Student: An exposed tyrosine on a strand stands out at this site on a galectin from Bovidae. How does a nanobody meet it?
The target sequence is MGIIKSPPRARPVPFTGMIEGGLQDGHKITVMGRVLSTGESRFSVNFQMDHTDHEIAFHFNPRFEEGRYVVCNTKQLGKWGPEERKMQMPFQKGSLFEICFEVESSAFKVMVNKNIFLYYVHRVPFYQLNAISVKGGVHLSYISFQI
The starting nanobody is QVQLVESGGGLVQAGDSLRLSCAASGRTSSTLLIAWFRQAPGKEREFVAAILMKHDQTYYADSVRGRFTISKDNAKNTVNLRMNSLKSEDTAIYYCAAFGPRYGGNPFYAENYDYWGQGTQVTVSS

Predicted structure:
């Protein structure tokens, strides 16, 4: 039993953090935060190479616009592929959230507030991904990494 | 090592419904996705719909979203495509395809699918 608690402290958004050793099979990445009540109507969590926004393997993008849905996609050489849309919104403006990204051999498993939300089949190899970024209308509390 | 057999194609009128079935056999436990693709005369093979075999997660091309429904029947080891509100533009050979586990590969692209059925013709007349 090991619960790693970070002090409650805002992290600046946009945020980019490095994943030491790159993303590995079995990694669990937990993102804790709060959706802002006002301002930007979207946020994203991105698994990518370094600080470049040309190569984003997994873009996880809740949108609070009309329809309220989550978009997942991959960007290669600066170009987005086909969108995957889920017409469910597990986040609420002003509310705390937990997102857990579990890296499986064939897909990311995404849990929101401890419930399975979706799977994202790897379009590109994950072992070269060494950064996570968080952008948009959220207050980021912490990100933790676990094997 | 996965074998796929399509059935249910035919000639129908615009506005009709049709149900295609894909019977899967062999080493199906390792299959990640089963998808339907279609190819109209003179056109490239295009993605229609897919289902993630371990879960109920589905995927649809924009051109069929809301009209087509993909589902699986684990007891019969089949994947079905219910096609409603058919249009002449839906006329094509429909193929069932299986996507195996891998570390990468876009499931919307036909070139990334390992196993293919022989196809079933769907013709929608006005």
């Amino acid at each position: 039993m090991g619960i790693i608690k970070s002090p409650p402290r805002a992290r600046p958004v946009p945020f980019t953090g490095m994943i030491e050793g790159g993303l590995q099979d079995g990694h669990k990445i937990t993102v804790m935060g709060r959706v802002l009540s006002t301002g930007e109507s979207r946020f994203s969590v991105n698994f990518q190479m370094d600080h470049t926004d040309h190569e984003i393997a997994f873009h996880f993008n809740p949108r609070f616009e009309e329809g309220r849905y989550v978009v997942c996609n991959t960007k290669q050489l600066g170009k987005w592929g086909p969108e995957e849309r889920k017409m469910q919104m597990p986040f609420q403006k002003g509310s705390l959230f937990e997102i857990c990204f579990e890296v499986e051999s064939s897909a990311f498993k995404v849990m929101v507030n401890k419930n399975i939300f979706l799977y994202y089949v790897h379009r590109v190899p994950f072992y070269q991904l060494n950064a996570i970024s968080v952008k948009g209308g959220v207050h980021l509390s912490y990100i933790s990494f676990q094997i | 090592q996965v074998q796929l057999v399509e059935s249910g194609g035919g000639l129908v009128q615009a506005g009709d419904s049709l149900r295609l079935s894909c019977a899967a056999s062999g080493r199906t436990s390792s299959t990640l996705l089963i998808a339907w693709f279609r190819q109209a005369p003179g056109k490239e093979r295009e993605f229609v719909a897919a289902i993630l075999m371990k879960h109920d997660q589905t995927y649809y091309a924009d051109s069929v979203r809301g009209r087509f429904t993909i589902s699986k029947d684990n007891a019969k080891n089949t994947v079905n495509l219910r096609m409603n509100s058919l249009k002449s533009e839906d006329t094509a050979i429909y193929y069932c395809a299986a996507f195996g586990p891998r570390y990468g590969g876009n499931p919307f692209y036909a070139e990334n699918y390992d196993y293919w059925g022989q196809g079933t013709q769907v013709t929608v007349s006005s």

Tutor: Every structure and binding outcome here is predicted by a model, not measured. Numbering runs sequentially along each chain, without an antibody scheme. The nanobody's CDR2 surrounds that tyrosine, Y119, CDR1 meets target S106 and V121, and CDR3 reaches the loops around P82 and R123.

Student: All mutations are in the nanobody. What about Y103K+G104A in CDR3? Y103 rests on target F126, while G104 grazes H122 through P125.

Tutor: Predicted binding is improved, and this variant becomes the reference. K103 only skims the target, but A104 settles against H122 through P125, although binder G105 loses its backbone hydrogen bond to R123. The added methyl may fill a gap, but neither mutation is tested alone.

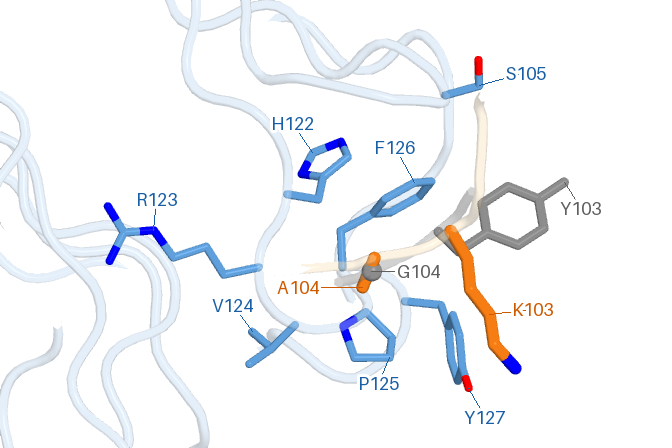
Y103K+G104A beside target S105 and H122 through Y127, with old side chains gray, new ones orange and target residues blue. Dashes in these pictures mark polar contacts in a single prediction; the discussion ignores those that don't recur across predictions.

Student: And Q57V in CDR2? Q57 touches target Y119 and hydrogen-bonds to its backbone.

Tutor: This is predicted to destabilize the complex greatly. Valine still touches Y119, but its side chain cannot hydrogen-bond, probably leaving the target's backbone without a partner.

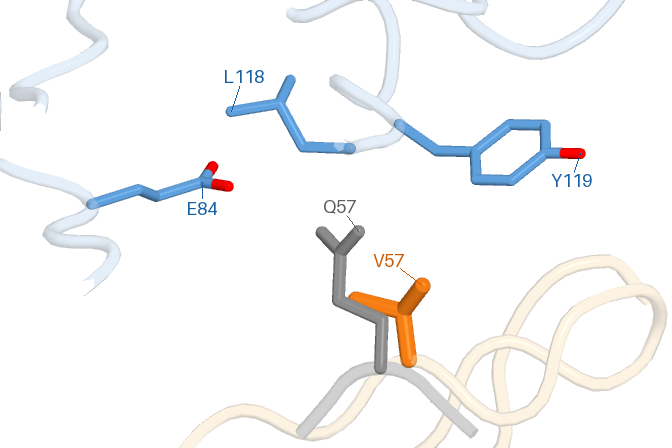
Q57V with target E84, L118 and Y119.

Student: What does Y109H do in CDR3, where the tyrosine leans on target P82?

Tutor: It is expected to reduce affinity sharply. H109 has no lasting contact, and binder N106 leaves target R123. Aromatic rings stack well on proline, and histidine may be too small or polar here.

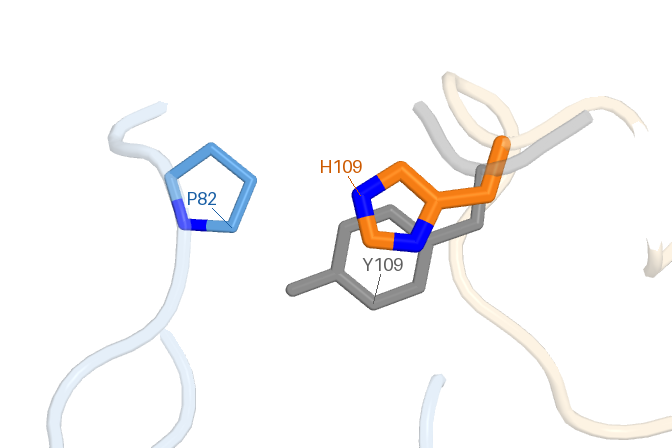
Y109H with target P82.

Student: How about L33G+F99I? In CDR1, L33 brushes target V121, and in CDR3, F99 presses against it.

Tutor: The pair is predicted to be very harmful. Neither replacement holds the target, and binder L52 and A104 lose Y119 and R123, respectively. Uncovering the hydrophobic V121 is a plausible cause, though the mutations' effects cannot be separated.

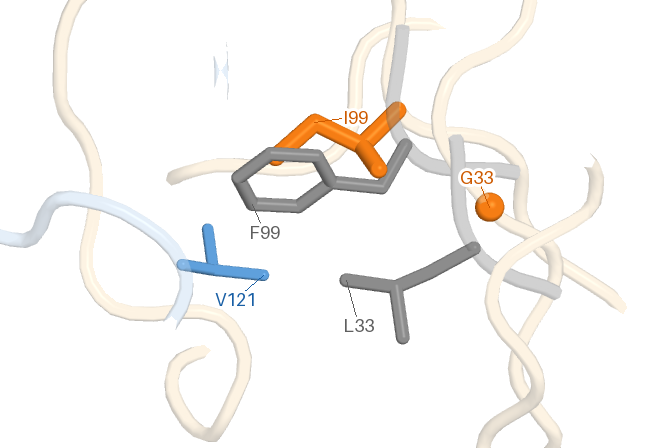
L33G+F99I with target V121.

Student: Take K103N+N106L. K103 skims target S105 and the loop around P125, and N106 lies against R123.

Tutor: Predicted binding is reduced. N103 makes the same light contacts, and L106 keeps R123 and adds P82, but binder Y109 loses P82. Leucine may be displacing that tyrosine, though K103N could also contribute.

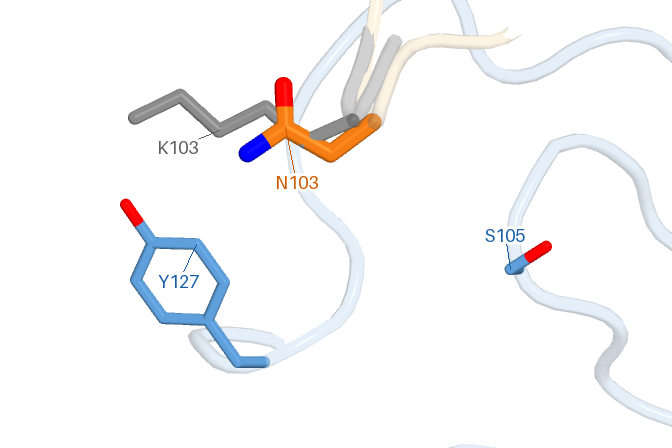
K103N, from K103N+N106L, with target S105 and Y127.

Student: What happens with F108N in CDR3? The phenylalanine spans target P82 and E84.

Tutor: A large loss of affinity is expected. N108 reaches only P82, and binder A104 loses R123. A small polar amide probably covers this patch poorly.

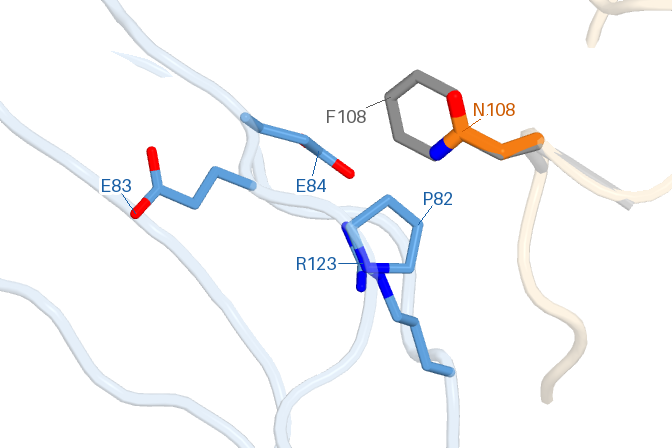
F108N with target P82, E83, E84 and R123.

Student: And G105F+N106Q? G105 hydrogen-bonds backbone to backbone with target H122, while N106 contacts R123.

Tutor: Together they are predicted to destabilize the complex severely. F105 touches V121 and R123, its backbone bonding to R123 instead of H122, and Q106 shifts to P82. Binder L32 loses S106, and L52 trades Y119 for V121. The bulky ring may force the interface to rearrange.

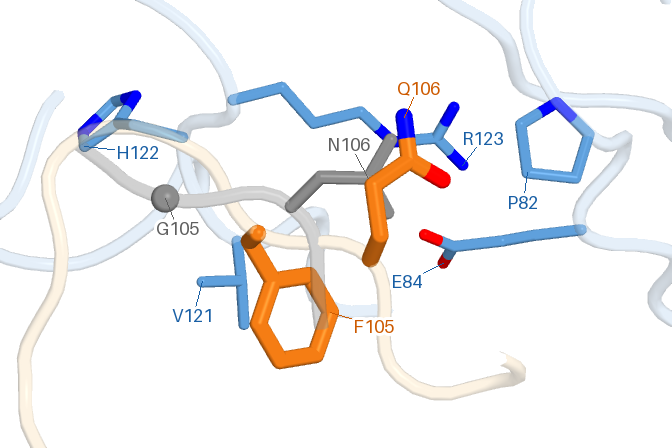
G105F+N106Q with target P82, E84, V121, H122 and R123.

Student: Consider L32R+Q57R. L32, in CDR1, touches target S106 and V121, and Q57 bonds to the Y119 backbone.

Tutor: Predicted binding is greatly reduced. R57 keeps that bond and adds a salt bridge to E84, and binder H55 bonds to target E104. However, R32 loses V121, and L52 again moves from Y119 to V121. The new polar contacts may not repay the disturbed hydrophobic packing.

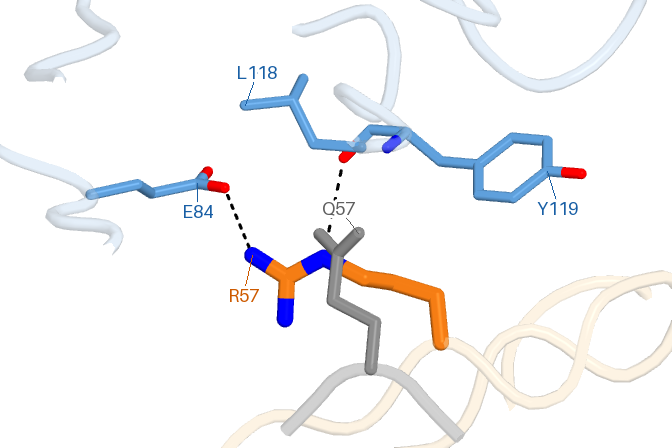
Q57R, from L32R+Q57R, with target E84, L118 and Y119.

Student: What of Y109R, replacing the ring on target P82?

Tutor: It is predicted to be highly harmful. R109 finds no stable partner, and binder N106 drifts from R123 to P82. As with histidine, the likely cost is the lost tyrosine–proline packing.

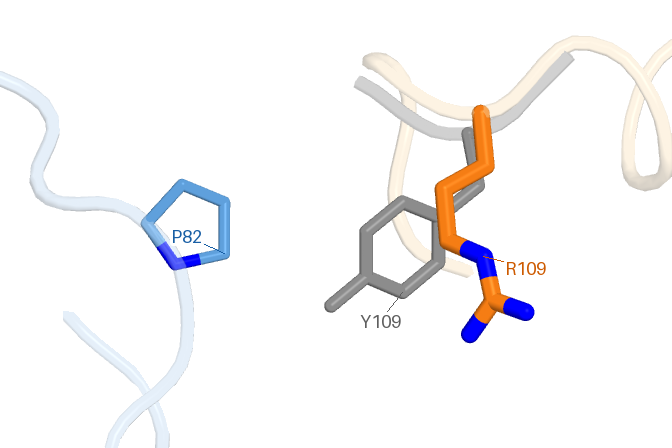
Y109R with target P82.

Student: How does G100L fare? This CDR3 glycine has no persistent target contact.

Tutor: It is expected to enhance affinity, and joins the reference. L100 also stays off the target, while binder Q57 gains L118 and A104 loses R123. These contacts do not explain the gain; perhaps leucine restrains the loop.

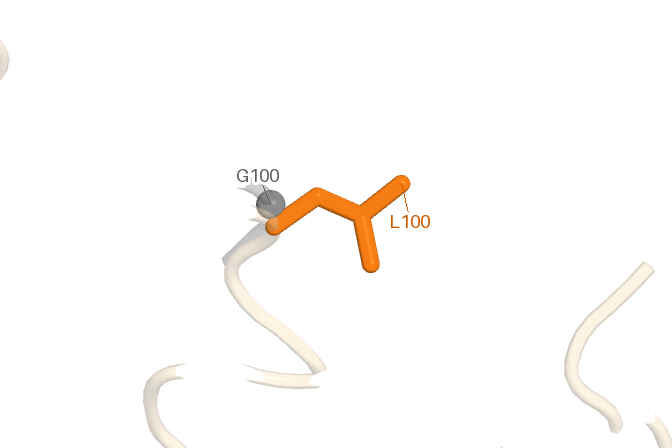
G100L, with no target residue close enough to draw.

Student: What about L52M+F108I? L52 sits against target Y119, and F108 against P82 and E84.

Tutor: Predicted binding is essentially unchanged, so the reference stays. M52 keeps Y119, and I108 keeps only P82. Binder Y59 gains a hydrogen bond to the Y119 backbone, and R65 reaches target M87. Asparagine also lost E84 but fared much worse, so hydrophobicity may matter most at 108, unless the other changes compensate.

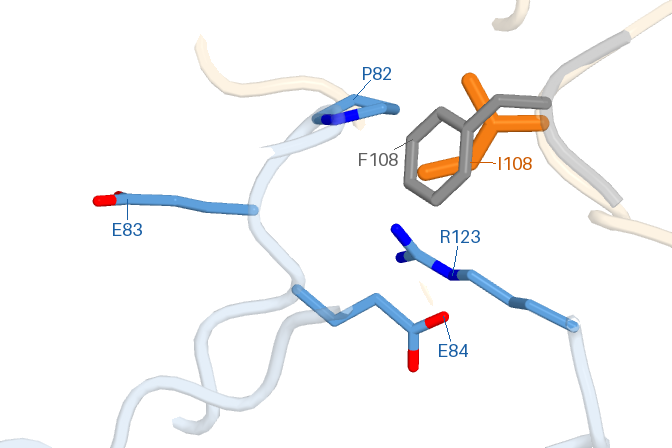
F108I, from L52M+F108I, with target P82, E83, E84 and R123.

Student: And G105A, at the backbone link to target H122?

Tutor: This is predicted to destabilize the complex. The link survives and binder A104 gains H122 and R123, but F99 loses V121. Considering the phenylalanine variant too, this position may need glycine's compactness or flexibility.

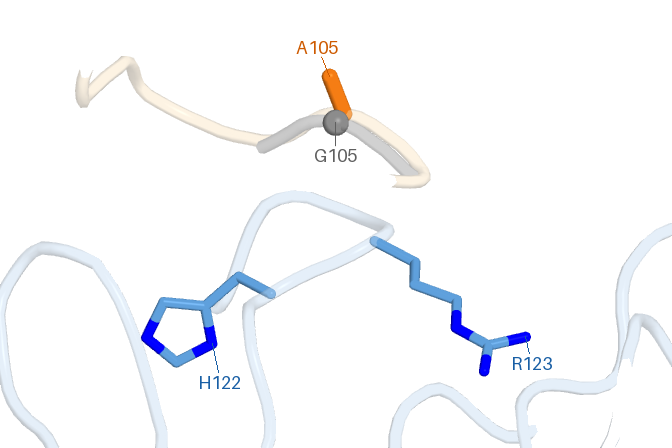
G105A with target H122 and R123.

Student: What does A110P do? This CDR3 alanine makes no sustained contact.

Tutor: It is predicted to be harmless, without a gain, and is not kept. Proline stays clear of the target too, and the loop apparently accommodates it.

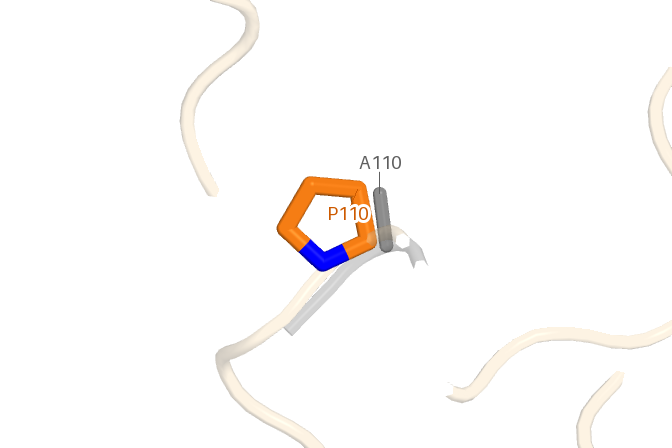
A110P, with no target residue near enough to draw.

Student: How about N106I, against target R123?

Tutor: Expected affinity stays about the same, and so does the reference. I106 keeps R123, and binder A104 regains it. That contact seems not to require an amide.

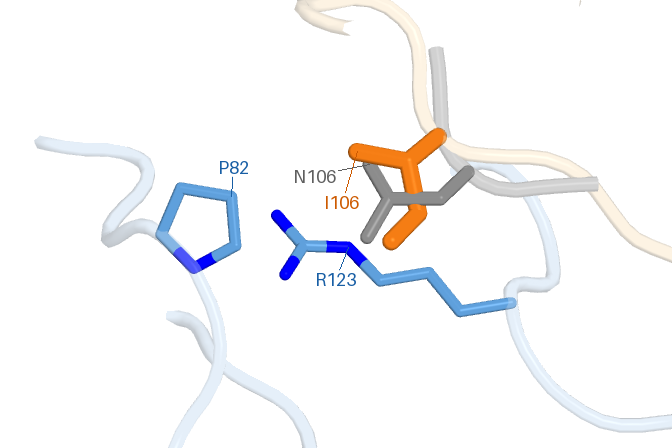
N106I with target P82 and R123.

Student: Then L52E+N106I, changing residues that touch target Y119 and R123?

Tutor: Predicted binding is drastically reduced, and the model cannot place the nanobody reliably, so new contacts are unknown. Since N106I alone is tolerated, L52E is the likely cause, perhaps by burying a charge against Y119.

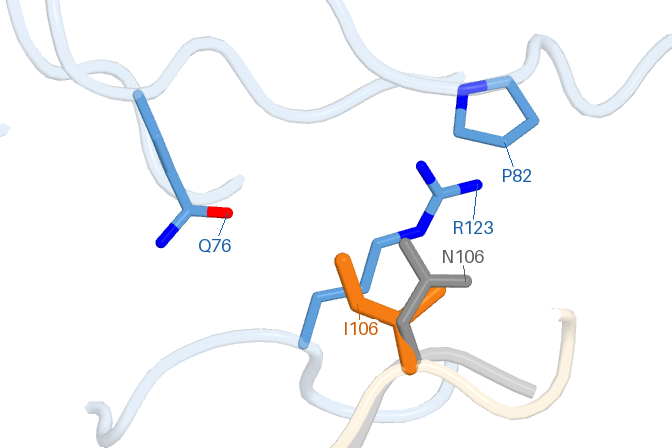
N106I, from L52E+N106I laid onto the reference's pose, with target Q76, P82 and R123.

Student: And R102K+K103Q in CDR3? R102 grazes target S105 and S106, and K103 grazes S105 and H122.

Tutor: This variant is predicted to stabilize the complex and becomes the reference. K102 keeps its light contacts, and Q103 also brushes V124, P125 and Y127. Binder A104 regains R123, while Q57 loses L118. Less positive charge near R123 might help, but these modest shifts give no clear explanation.

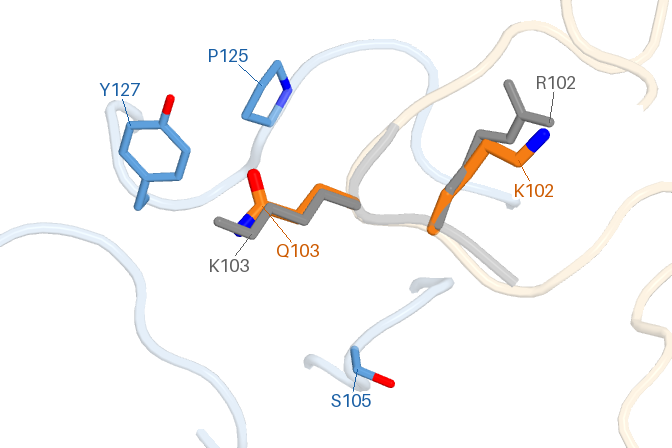
R102K+K103Q with target S105, P125 and Y127.

Student: What about L52Y+Y109L? L52 contacts target Y119, and Y109 contacts P82.

Tutor: The pair is expected to reduce affinity. Y52 keeps Y119, touches V121 and bonds to its backbone; binder Y59 and K102 add hydrogen bonds to E84 and S106. But L109 loses P82, like the other replacements there, which may outweigh those additions.

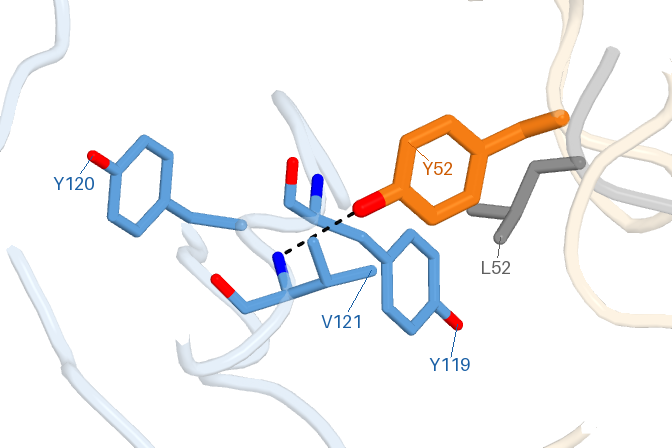
L52Y, from L52Y+Y109L, with target Y119, Y120 and V121.

Student: Which design is best overall?

Tutor: The one carrying G100L+R102K+Y103Q+G104A relative to the start. Its predicted binding is greatly improved, and its interface is modelled with confidence.
Its sequence is QVQLVESGGGLVQAGDSLRLSCAASGRTSSTLLIAWFRQAPGKEREFVAAILMKHDQTYYADSVRGRFTISKDNAKNTVNLRMNSLKSEDTAIYYCAAFLPKQAGNPFYAENYDYWGQGTQVTVSS

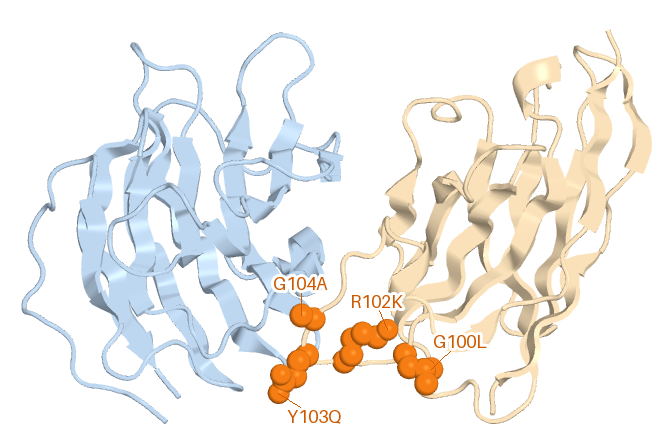
The final complex, with the target pale blue, the nanobody pale orange and side chains that differ from the start as orange spheres.

Student: So what does this target want from a binder?

Tutor: The predictions favor hydrophobic cover on its strand: binder L32 and F99 on V121, and leucine or perhaps methionine at 52 on Y119, with Q57 hydrogen-bonding to the Y119 backbone. Around target P82, they favor tyrosine at binder 109 and a hydrophobic side chain at 108. Along the H122 loop, they favor small residues, with A104 fitting against it and G105 bonding to its backbone. Binder 106 and 110 allow some variation, and gains come from the CDR3 stretch between 100 and 104, where contacts are mostly light or absent.

They argue against charge at binder 52, any side chain at 105, a small polar residue at 108, valine at 57 and replacing Y109. Extra hydrogen bonds or a salt bridge do not rescue variants that give up packing on target V121 or P82.